Side-chain recognition between a nanobody and a sulfur carrier protein

A protein surface that mixes nonpolar side chains with charges and exposed backbone poses a double problem: a binder must cover the hydrocarbon without stranding polar groups away from water. Here that surface belonged to the molybdopterin synthase sulfur carrier subunit of Halteria grandinella, and the binder was a nanobody. All structures and outcomes were computed predictions of the interface, untested by experiment.

Target sequence: MASQTRRPVKLLYFASAKEFLGNLPSEDYALDDSIKTGADLIKSVKQRHADNTNFIAILDRSMIAINDEYVYELATVVLKGGEEVAIIPPISGG

Starting nanobody: QVQLQESGGGLVQAGGSLRLSCAASGNISSISLMGWYRQAPGKEREFVAAIFTSGRSLYADSVKGRFTISRDNAKNTVYLQMNSLKPEDTAVYYCASIDDGYWGQGTQVTVSS

Folding the sequences together gives this model.
């Protein structure tokens, strides 16, 4: 029974991503059955924060690292549970 | 308060090397991710490389295999070794404490052909 549920991922929020969430640096994020890939995860995070347009905008422009590896194609990463997922926004400079 | 001091920029010929340093000081107990960004004239600031406290590193595709980021945790210093430099690497390079949101003032790197 317990082996059916994947461990939560740990979302790590940096810079403006953290700031737009009220200075939330991290959270444990449950993986329901609809979340298979990194792309599914980010879609779920966007849906949870749909009213926070600033956060959505910065998330769309952020680099995503999973277990300290930059991921260019989130749909290719199958989540097993327990991953650390870093959301690293661009730092603006004109 | 975190203060970042960059050094090591300059003028170099294409194919050459430079080593940038970034010393962090102040209230640094929460820093887990530091990195380098760069801004060329007329372009947006772009990611170059980052390194976690664990030593794990991330690179932009444009610099993979040529640049190496490293850190000395005892000195709270991050290094960017830039080899095989190209004119397109010309930019102001900024050190950042990514988890704290602090920037250095930047150091100019100019690569001439």
């Amino acid at each position: 029974m317990a082996s059916q549920t994947r461990r939560p991922v740990k979302l790590l929020y940096f810079a403006s991503a953290k700031e737009f969430l009220g200075n939330l640096p991290s959270e444990d994020y449950a993986l329901d059955d609809s979340i298979k890939t990194g792309a599914d995860l980010i879609k779920s995070v966007k849906q949870r924060h749909a009213d926070n347009t600033n956060f959505i905008a910065i998330l769309d422009r952020s680099m995503i690292a999973i277990n300290d590896e930059y991921v260019y194609e989130l749909a290719t990463v199958v989540l097993k549970g327990g991953e650390e997922v870093a959301i690293i926004p661009p730092i603006s400079g004109g | 308060q975190v203060q970042l001091q960059e050094s090591g920029g300059g003028l170099v010929q294409a194919g050459g090397s430079l080593r940038l340093s970034c010393a962090a000081s102040g209230n640094i107990s929460s820093i887990s991710l530091m990195g380098w960004y760069r801004q060329a004239p007329g372009k947006e600031r772009e990611f170059v490389a980052a390194i976690f406290t664990s030593g794990r590193s991330l690179y932009a595709d444009s610099v993979k295999g040529r640049f190496t980021i490293s850190r000395d945790n005892a000195k709270n210093t991050v290094y960017l070794q830039m080899n095989s430099l190209k004119p397109e690497d010309t930019a102001v390079y900024y050190c950042a404490s990514i988890d704290d949101g602090y920037w250095g003032q930047g150091t100019q790197v100019t690569v001439s052909s």

Residues are numbered sequentially along each chain, not by an antibody scheme, and every substitution was in the binder. The starting design, which had no reliably modelled binding position, served as the first running best.

1. The candidate combined serine 32 to threonine and leucine 33 to arginine in CDR1 with phenylalanine 52 to tyrosine in CDR2. Predicted target engagement was reduced relative to the running best. Neither design could be placed reliably on the target, so contacts offered no explanation, and the starting sequence stood.

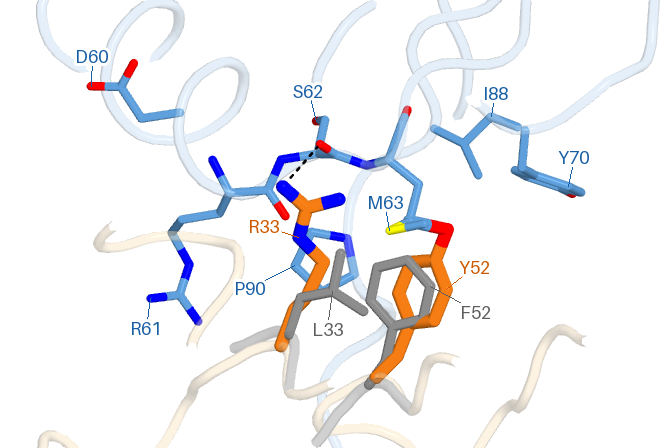
Leucine 33 to arginine and phenylalanine 52 to tyrosine near target Met63, Tyr70 and Ile88, with the old binder laid onto the new pose (old side chains gray, new ones orange, target residues blue). The close-ups each come from a single predicted structure, whose polar contacts are dashed; the text follows the consensus of the predictions, so the two can differ.

2. After serine 32 to leucine and leucine 33 to glutamate, the binder showed a predicted loss in affinity. Its position again remained uncertain. Both candidates so far had put a charge in place of Leu33, but the accompanying substitutions prevented assigning the losses to that.

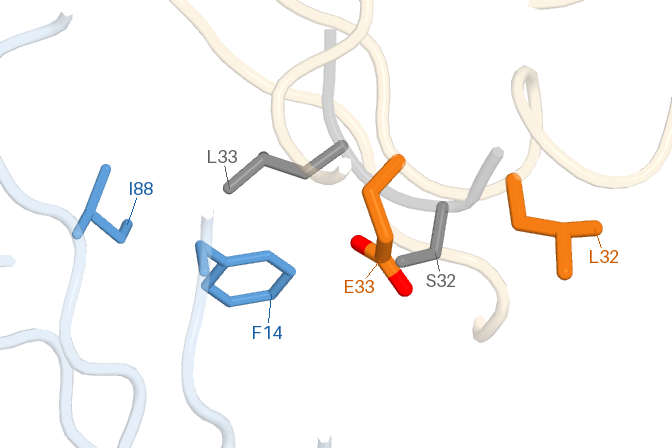
Leucine 33 to glutamate and serine 32 to leucine near target Phe14 and Ile88.

3. Following tyrosine 59 to glycine in CDR2 and isoleucine 98 to methionine in CDR3, the binder was predicted to bind more strongly. A defined interface emerged. Met98 lay against target Ile91, a suitable nonpolar partner, and its backbone hydrogen-bonded to that of target Ala15. Gly59 made no persistent contact, although removing a ring could have helped indirectly. The pair shared the credit and entered the running best.

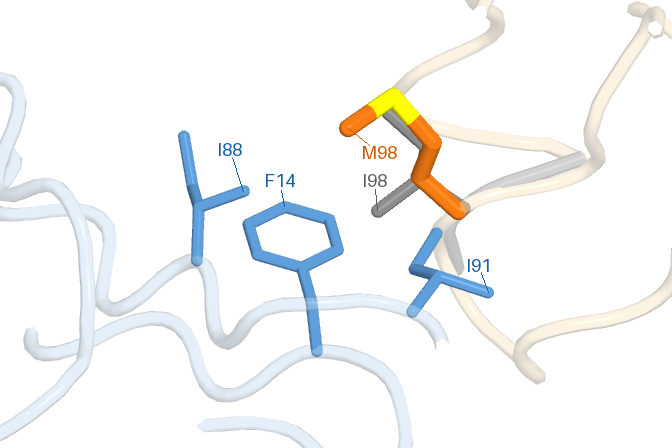
Isoleucine 98 to methionine near target Phe14, Ile88 and Ile91.

4. Phenylalanine 52 to tyrosine, now alone, impaired predicted binding. Phe52 had rested against target Asp68 and Ala86, whereas tyrosine only grazed these, Leu12 and Phe14. Binder Arg56 gained salt bridges to target Asp68 and Glu84, and binder Leu58 reached Asp68. However, the binder's Ser54–Asp68 hydrogen bond disappeared, as did its Ser32–Phe14 and Arg56–Glu69 contacts. The added hydroxyl apparently shifted the fit by more than the new charge pairs could repay, and Phe52 stayed.

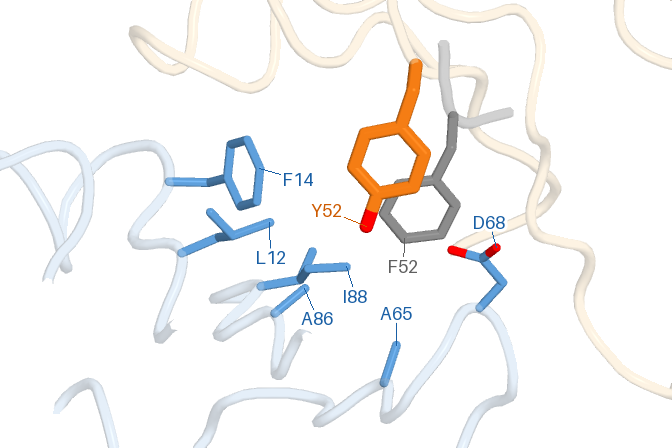
Phenylalanine 52 to tyrosine among target Leu12, Phe14, Asp68 and Ala86.

5. Serine 32 to threonine, leucine 58 to phenylalanine in CDR2 and aspartate 100 to lysine in CDR3 together gave a predicted improvement. Leu58 had touched target Glu69 and Tyr70; Phe58 met Tyr70 and Met63, plausible partners for an aromatic ring. Much else loosened. Thr32 only brushed target Phe14, and Lys100 gave up the salt bridge to target Lys18 for a marginal contact with Ala15. Binder Phe52 left target Ala86, and the backbone hydrogen bonds from binder Met98 and Asp99 to target Ala15 and Lys18, respectively, were lost. Phe58 was the likeliest source of the gain, though it was not tested alone. All three substitutions were carried forward.

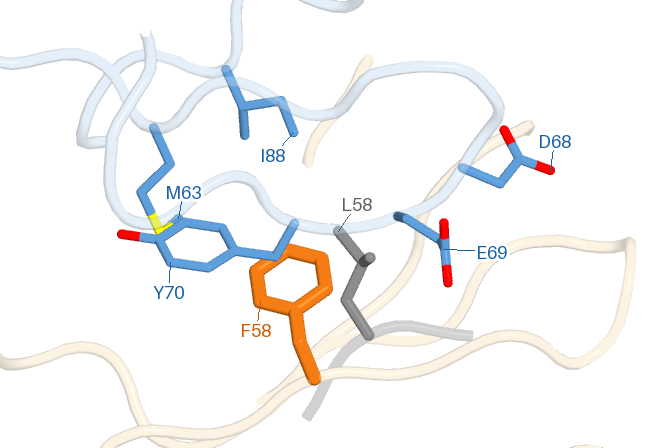
Leucine 58 to phenylalanine near target Met63, Glu69, Tyr70 and Ile88.

6. With lysine 100 to aspartate, predicted engagement improved relative to the running best. This reversion replaced the faint contact with target Ala15 by the salt bridge to Lys18, a helix residue. An acid complements that positive charge where lysine would repel it, so the preceding candidate had probably gained despite Lys100. This design became the running best, retaining Thr32 and Phe58.

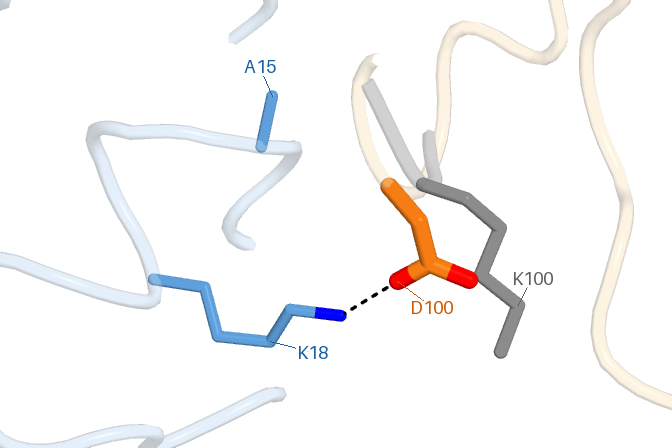
Lysine 100 to aspartate beside target Ala15 and Lys18.

7. After leucine 33 to arginine and aspartate 99 to threonine in CDR3, the binder showed a large predicted loss in affinity. It no longer had a dependable placement. Leu33 had covered target Phe14 and Ile88, both on strands, while Asp99 had leaned on Phe14 and formed a backbone hydrogen bond with Ala15. Burying arginine's charge on this nonpolar patch was a plausible cause, but Thr99 could have contributed. Neither was kept.

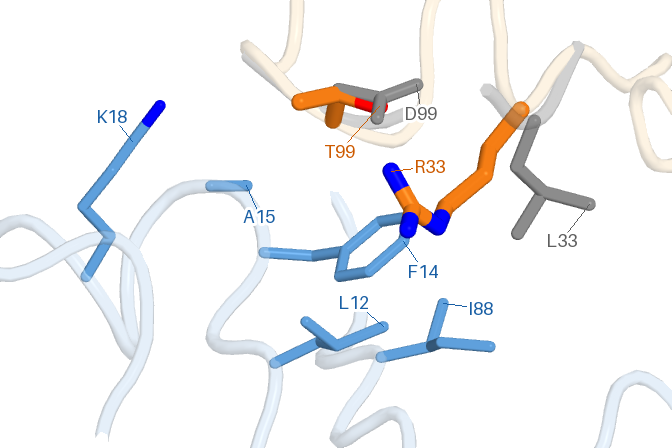
Leucine 33 to arginine and aspartate 99 to threonine near target Phe14, Ala15 and Ile88, with the variant laid onto the earlier design's pose.

8. Following arginine 56 to asparagine in CDR2, phenylalanine 58 to methionine and aspartate 99 to glycine, the binder was expected to bind far more weakly. Asn56 still touched target Asp68 but lacked arginine's salt bridge to Glu69. Met58 reached only Tyr70, where the ring had also spanned Met63 and Ile88. Gly99 preserved the backbone bond to Ala15 but lost Phe14, and binder Asp100 parted from target Lys18. Charge pairing and packing had eroded together, so no single cause could be named. The running best stood.

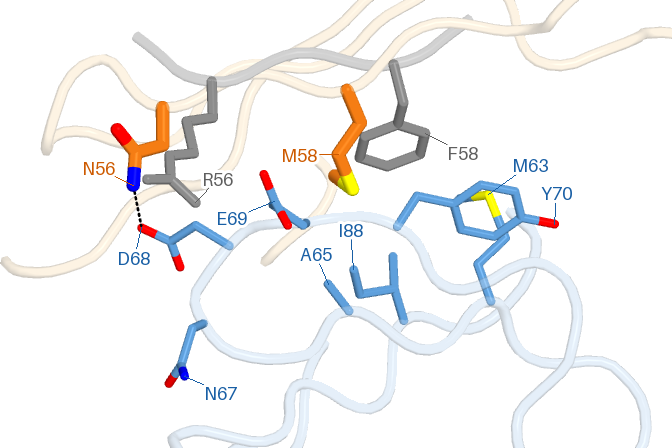
Arginine 56 to asparagine and phenylalanine 58 to methionine near target Met63, Asp68, Glu69 and Tyr70.

9. Aspartate 99 to isoleucine with glycine 101 to isoleucine, both in CDR3, greatly impaired predicted binding. Ile99 preserved the contacts with target Phe14 and Ala15, and Ile101 pressed against Ala15 and Ile91, which glycine had scarcely reached. Yet the binder's framework residue Trp103 lost target Ser92. Bulk at 101 may have displaced it or strained the loop, although the contacts hardly accounted for so large a decline. Both substitutions were dropped.

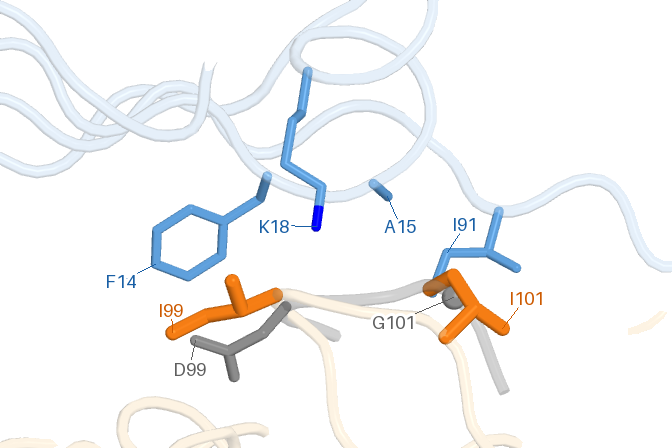
Aspartate 99 to isoleucine and glycine 101 to isoleucine near target Phe14, Ala15 and Ile91.

10. Arginine 56 to tryptophan brought a severe predicted impairment. Arginine had lain along Asp68 and Glu69 in the target's acidic loop, pairing with the latter; the neutral indole lay against Ile66 instead. Binder Phe52 also lost target Ala65 and Asp68, and binder Ser54 lost its hydrogen bond to Asp68. Arg56, which was retained, appeared to hold its CDR2 neighbors in register as well as supplying charge.

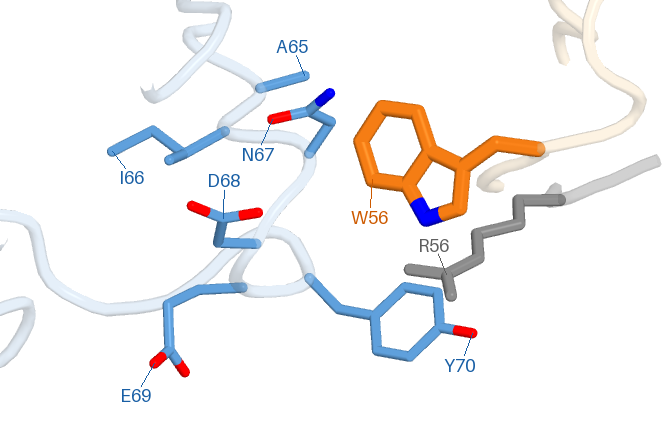
Arginine 56 to tryptophan near target Ile66, Asp68 and Glu69.

11. With arginine 56 to tryptophan and methionine 98 to valine, predicted engagement was sharply reduced. Trp56 now spread over target Ala65, Asn67, Asp68, Glu84 and Ala86, without a salt bridge. Binder Phe52 moved from Ala65 and Asp68 to Leu12 and Phe14, Phe58 gained Ala65, and Ser54 again lost its hydrogen bond. The shorter Val98 merely skimmed target Ile91 and nearby residues. Since Trp56 alone had been very costly, valine's share was unclear, and neither was adopted.

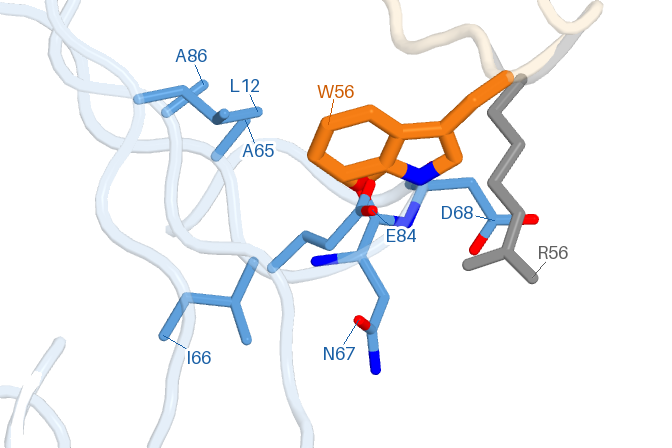
Arginine 56 to tryptophan near target Ala65, Asn67, Asp68, Glu84 and Ala86, with the old binder laid onto the new pose.

12. After phenylalanine 52 to tryptophan, the binder showed a predicted loss in affinity. The indole gave up target Ala65, kept Asp68, reached Phe14 and Ala86, and hydrogen-bonded to the Asp68 backbone. These contacts did not explain the loss. Taken with the tyrosine result, it suggested a space better suited to the smaller, wholly nonpolar Phe52, which remained.

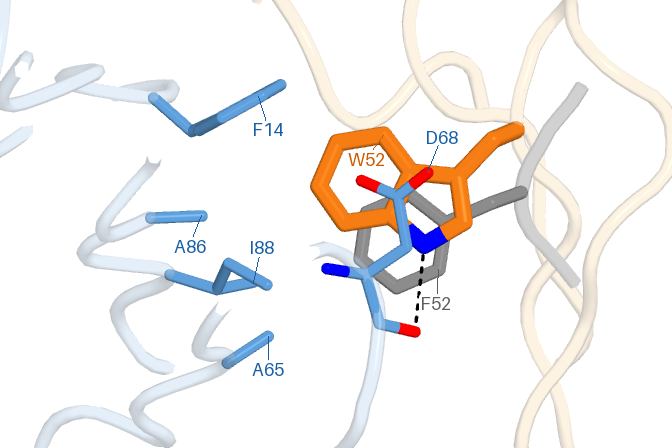
Phenylalanine 52 to tryptophan among target Phe14, Ala65, Asp68 and Ala86.

13. Following leucine 33 to methionine, the binder was predicted to bind much more weakly. Both side chains contacted target Phe14 and Ile88, so the partners alone gave no reason. Leucine's branched shape may have filled the patch better than a flexible chain could, and it was kept.

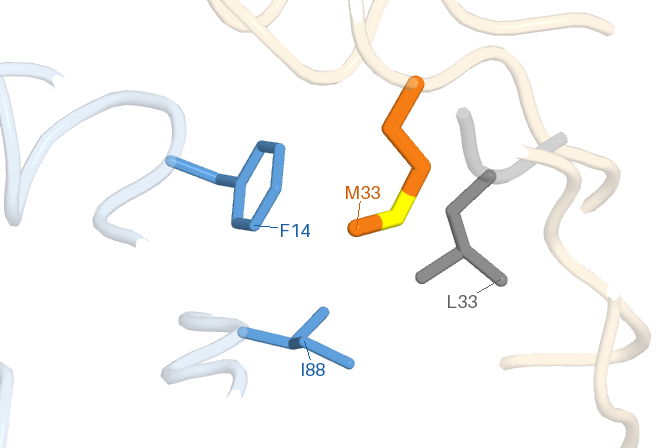
Leucine 33 to methionine beside target Phe14 and Ile88.

14. Serine 54 to isoleucine in CDR2, phenylalanine 58 to isoleucine and glycine 101 to glutamine together greatly impaired predicted binding. No reliable binding position remained. The candidate had removed the hydroxyl that bonded to target Asp68 and the ring that covered Met63, Tyr70 and Ile88, while adding bulk near Ala15 and Ile91. Any of these could have mattered, and none was carried forward.

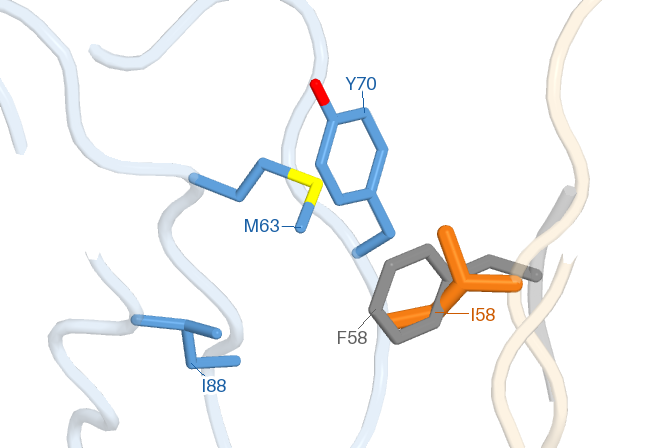
Phenylalanine 58 to isoleucine near target Met63, Tyr70 and Ile88, with the variant laid onto the earlier design's pose.

15. Glycine 59 to tryptophan with aspartate 99 to glycine gave a large predicted impairment. The binder's placement became uncertain. Gly99 offered no side chain to target Phe14, and Trp59 restored a bulky ring where glycine had made no lasting contact. The starting design had also carried a ring there and lacked a defined pose, which hinted at an indirect role for position 59 without isolating it. The running best was unchanged.

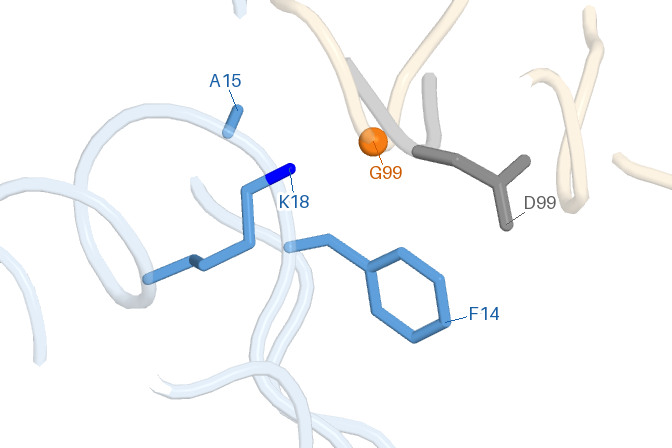
Aspartate 99 to glycine near target Phe14, Ala15 and Lys18.

16. With glycine 101 to asparagine, predicted engagement was reduced. Asn101 settled against target Ile91, which glycine had only brushed, but binder Trp103 lost target Ser92, just as with Ile101. The recurrence suggested that a side chain here, polar or nonpolar, disturbed the neighboring framework contact. Gly101 stayed.

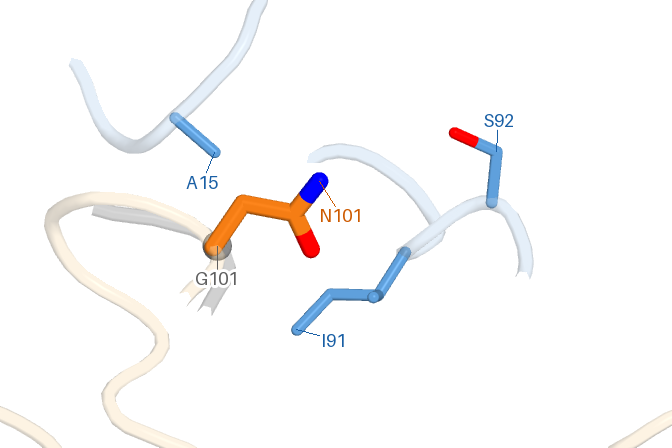
Glycine 101 to asparagine near target Ala15, Ile91 and Ser92.

The best design overall was candidate 6, carrying serine 32 to threonine, leucine 58 to phenylalanine, tyrosine 59 to glycine and isoleucine 98 to methionine. It had a confidently modelled interface and was predicted to bind far better than the start.

Final nanobody: QVQLQESGGGLVQAGGSLRLSCAASGNISSITLMGWYRQAPGKEREFVAAIFTSGRSFGADSVKGRFTISRDNAKNTVYLQMNSLKPEDTAVYYCASMDDGYWGQGTQVTVSS

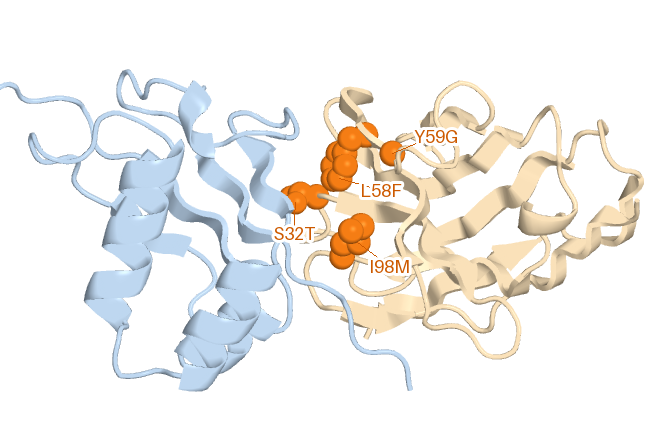
The whole final complex, with the target pale blue, the binder pale orange and side chains that differ from the start as orange spheres.

The predictions favored closely fitted nonpolar side chains over the target's strands: binder Leu33 on Phe14 and Ile88, Phe52 on Ala65 and the adjoining Asp68, and Phe58 across Met63, Tyr70 and Ile88. Binder Met98 covered target Ile91, while Asp99 met Phe14 and bonded through its backbone to Ala15. The binder's framework, never varied, added Phe47 against Met63, Tyr37 against Ile91, and Trp103 along Ile91, Ser92 and Gly93.

Around this packing, the predictions favored complementary polar groups on the binder: an acid at 100 for target Lys18, arginine at 56 for Glu69, and serine's hydroxyl at 54 for Asp68. Glycine was preferred at 101 and, less certainly, at 59. Single substitutions argued against methionine at 33, larger rings at 52, tryptophan at 56, lysine at 100 and asparagine at 101, and combined ones cast doubt on a charge at 33. Added contacts repeatedly accompanied weaker predicted binding, often where they displaced existing ones.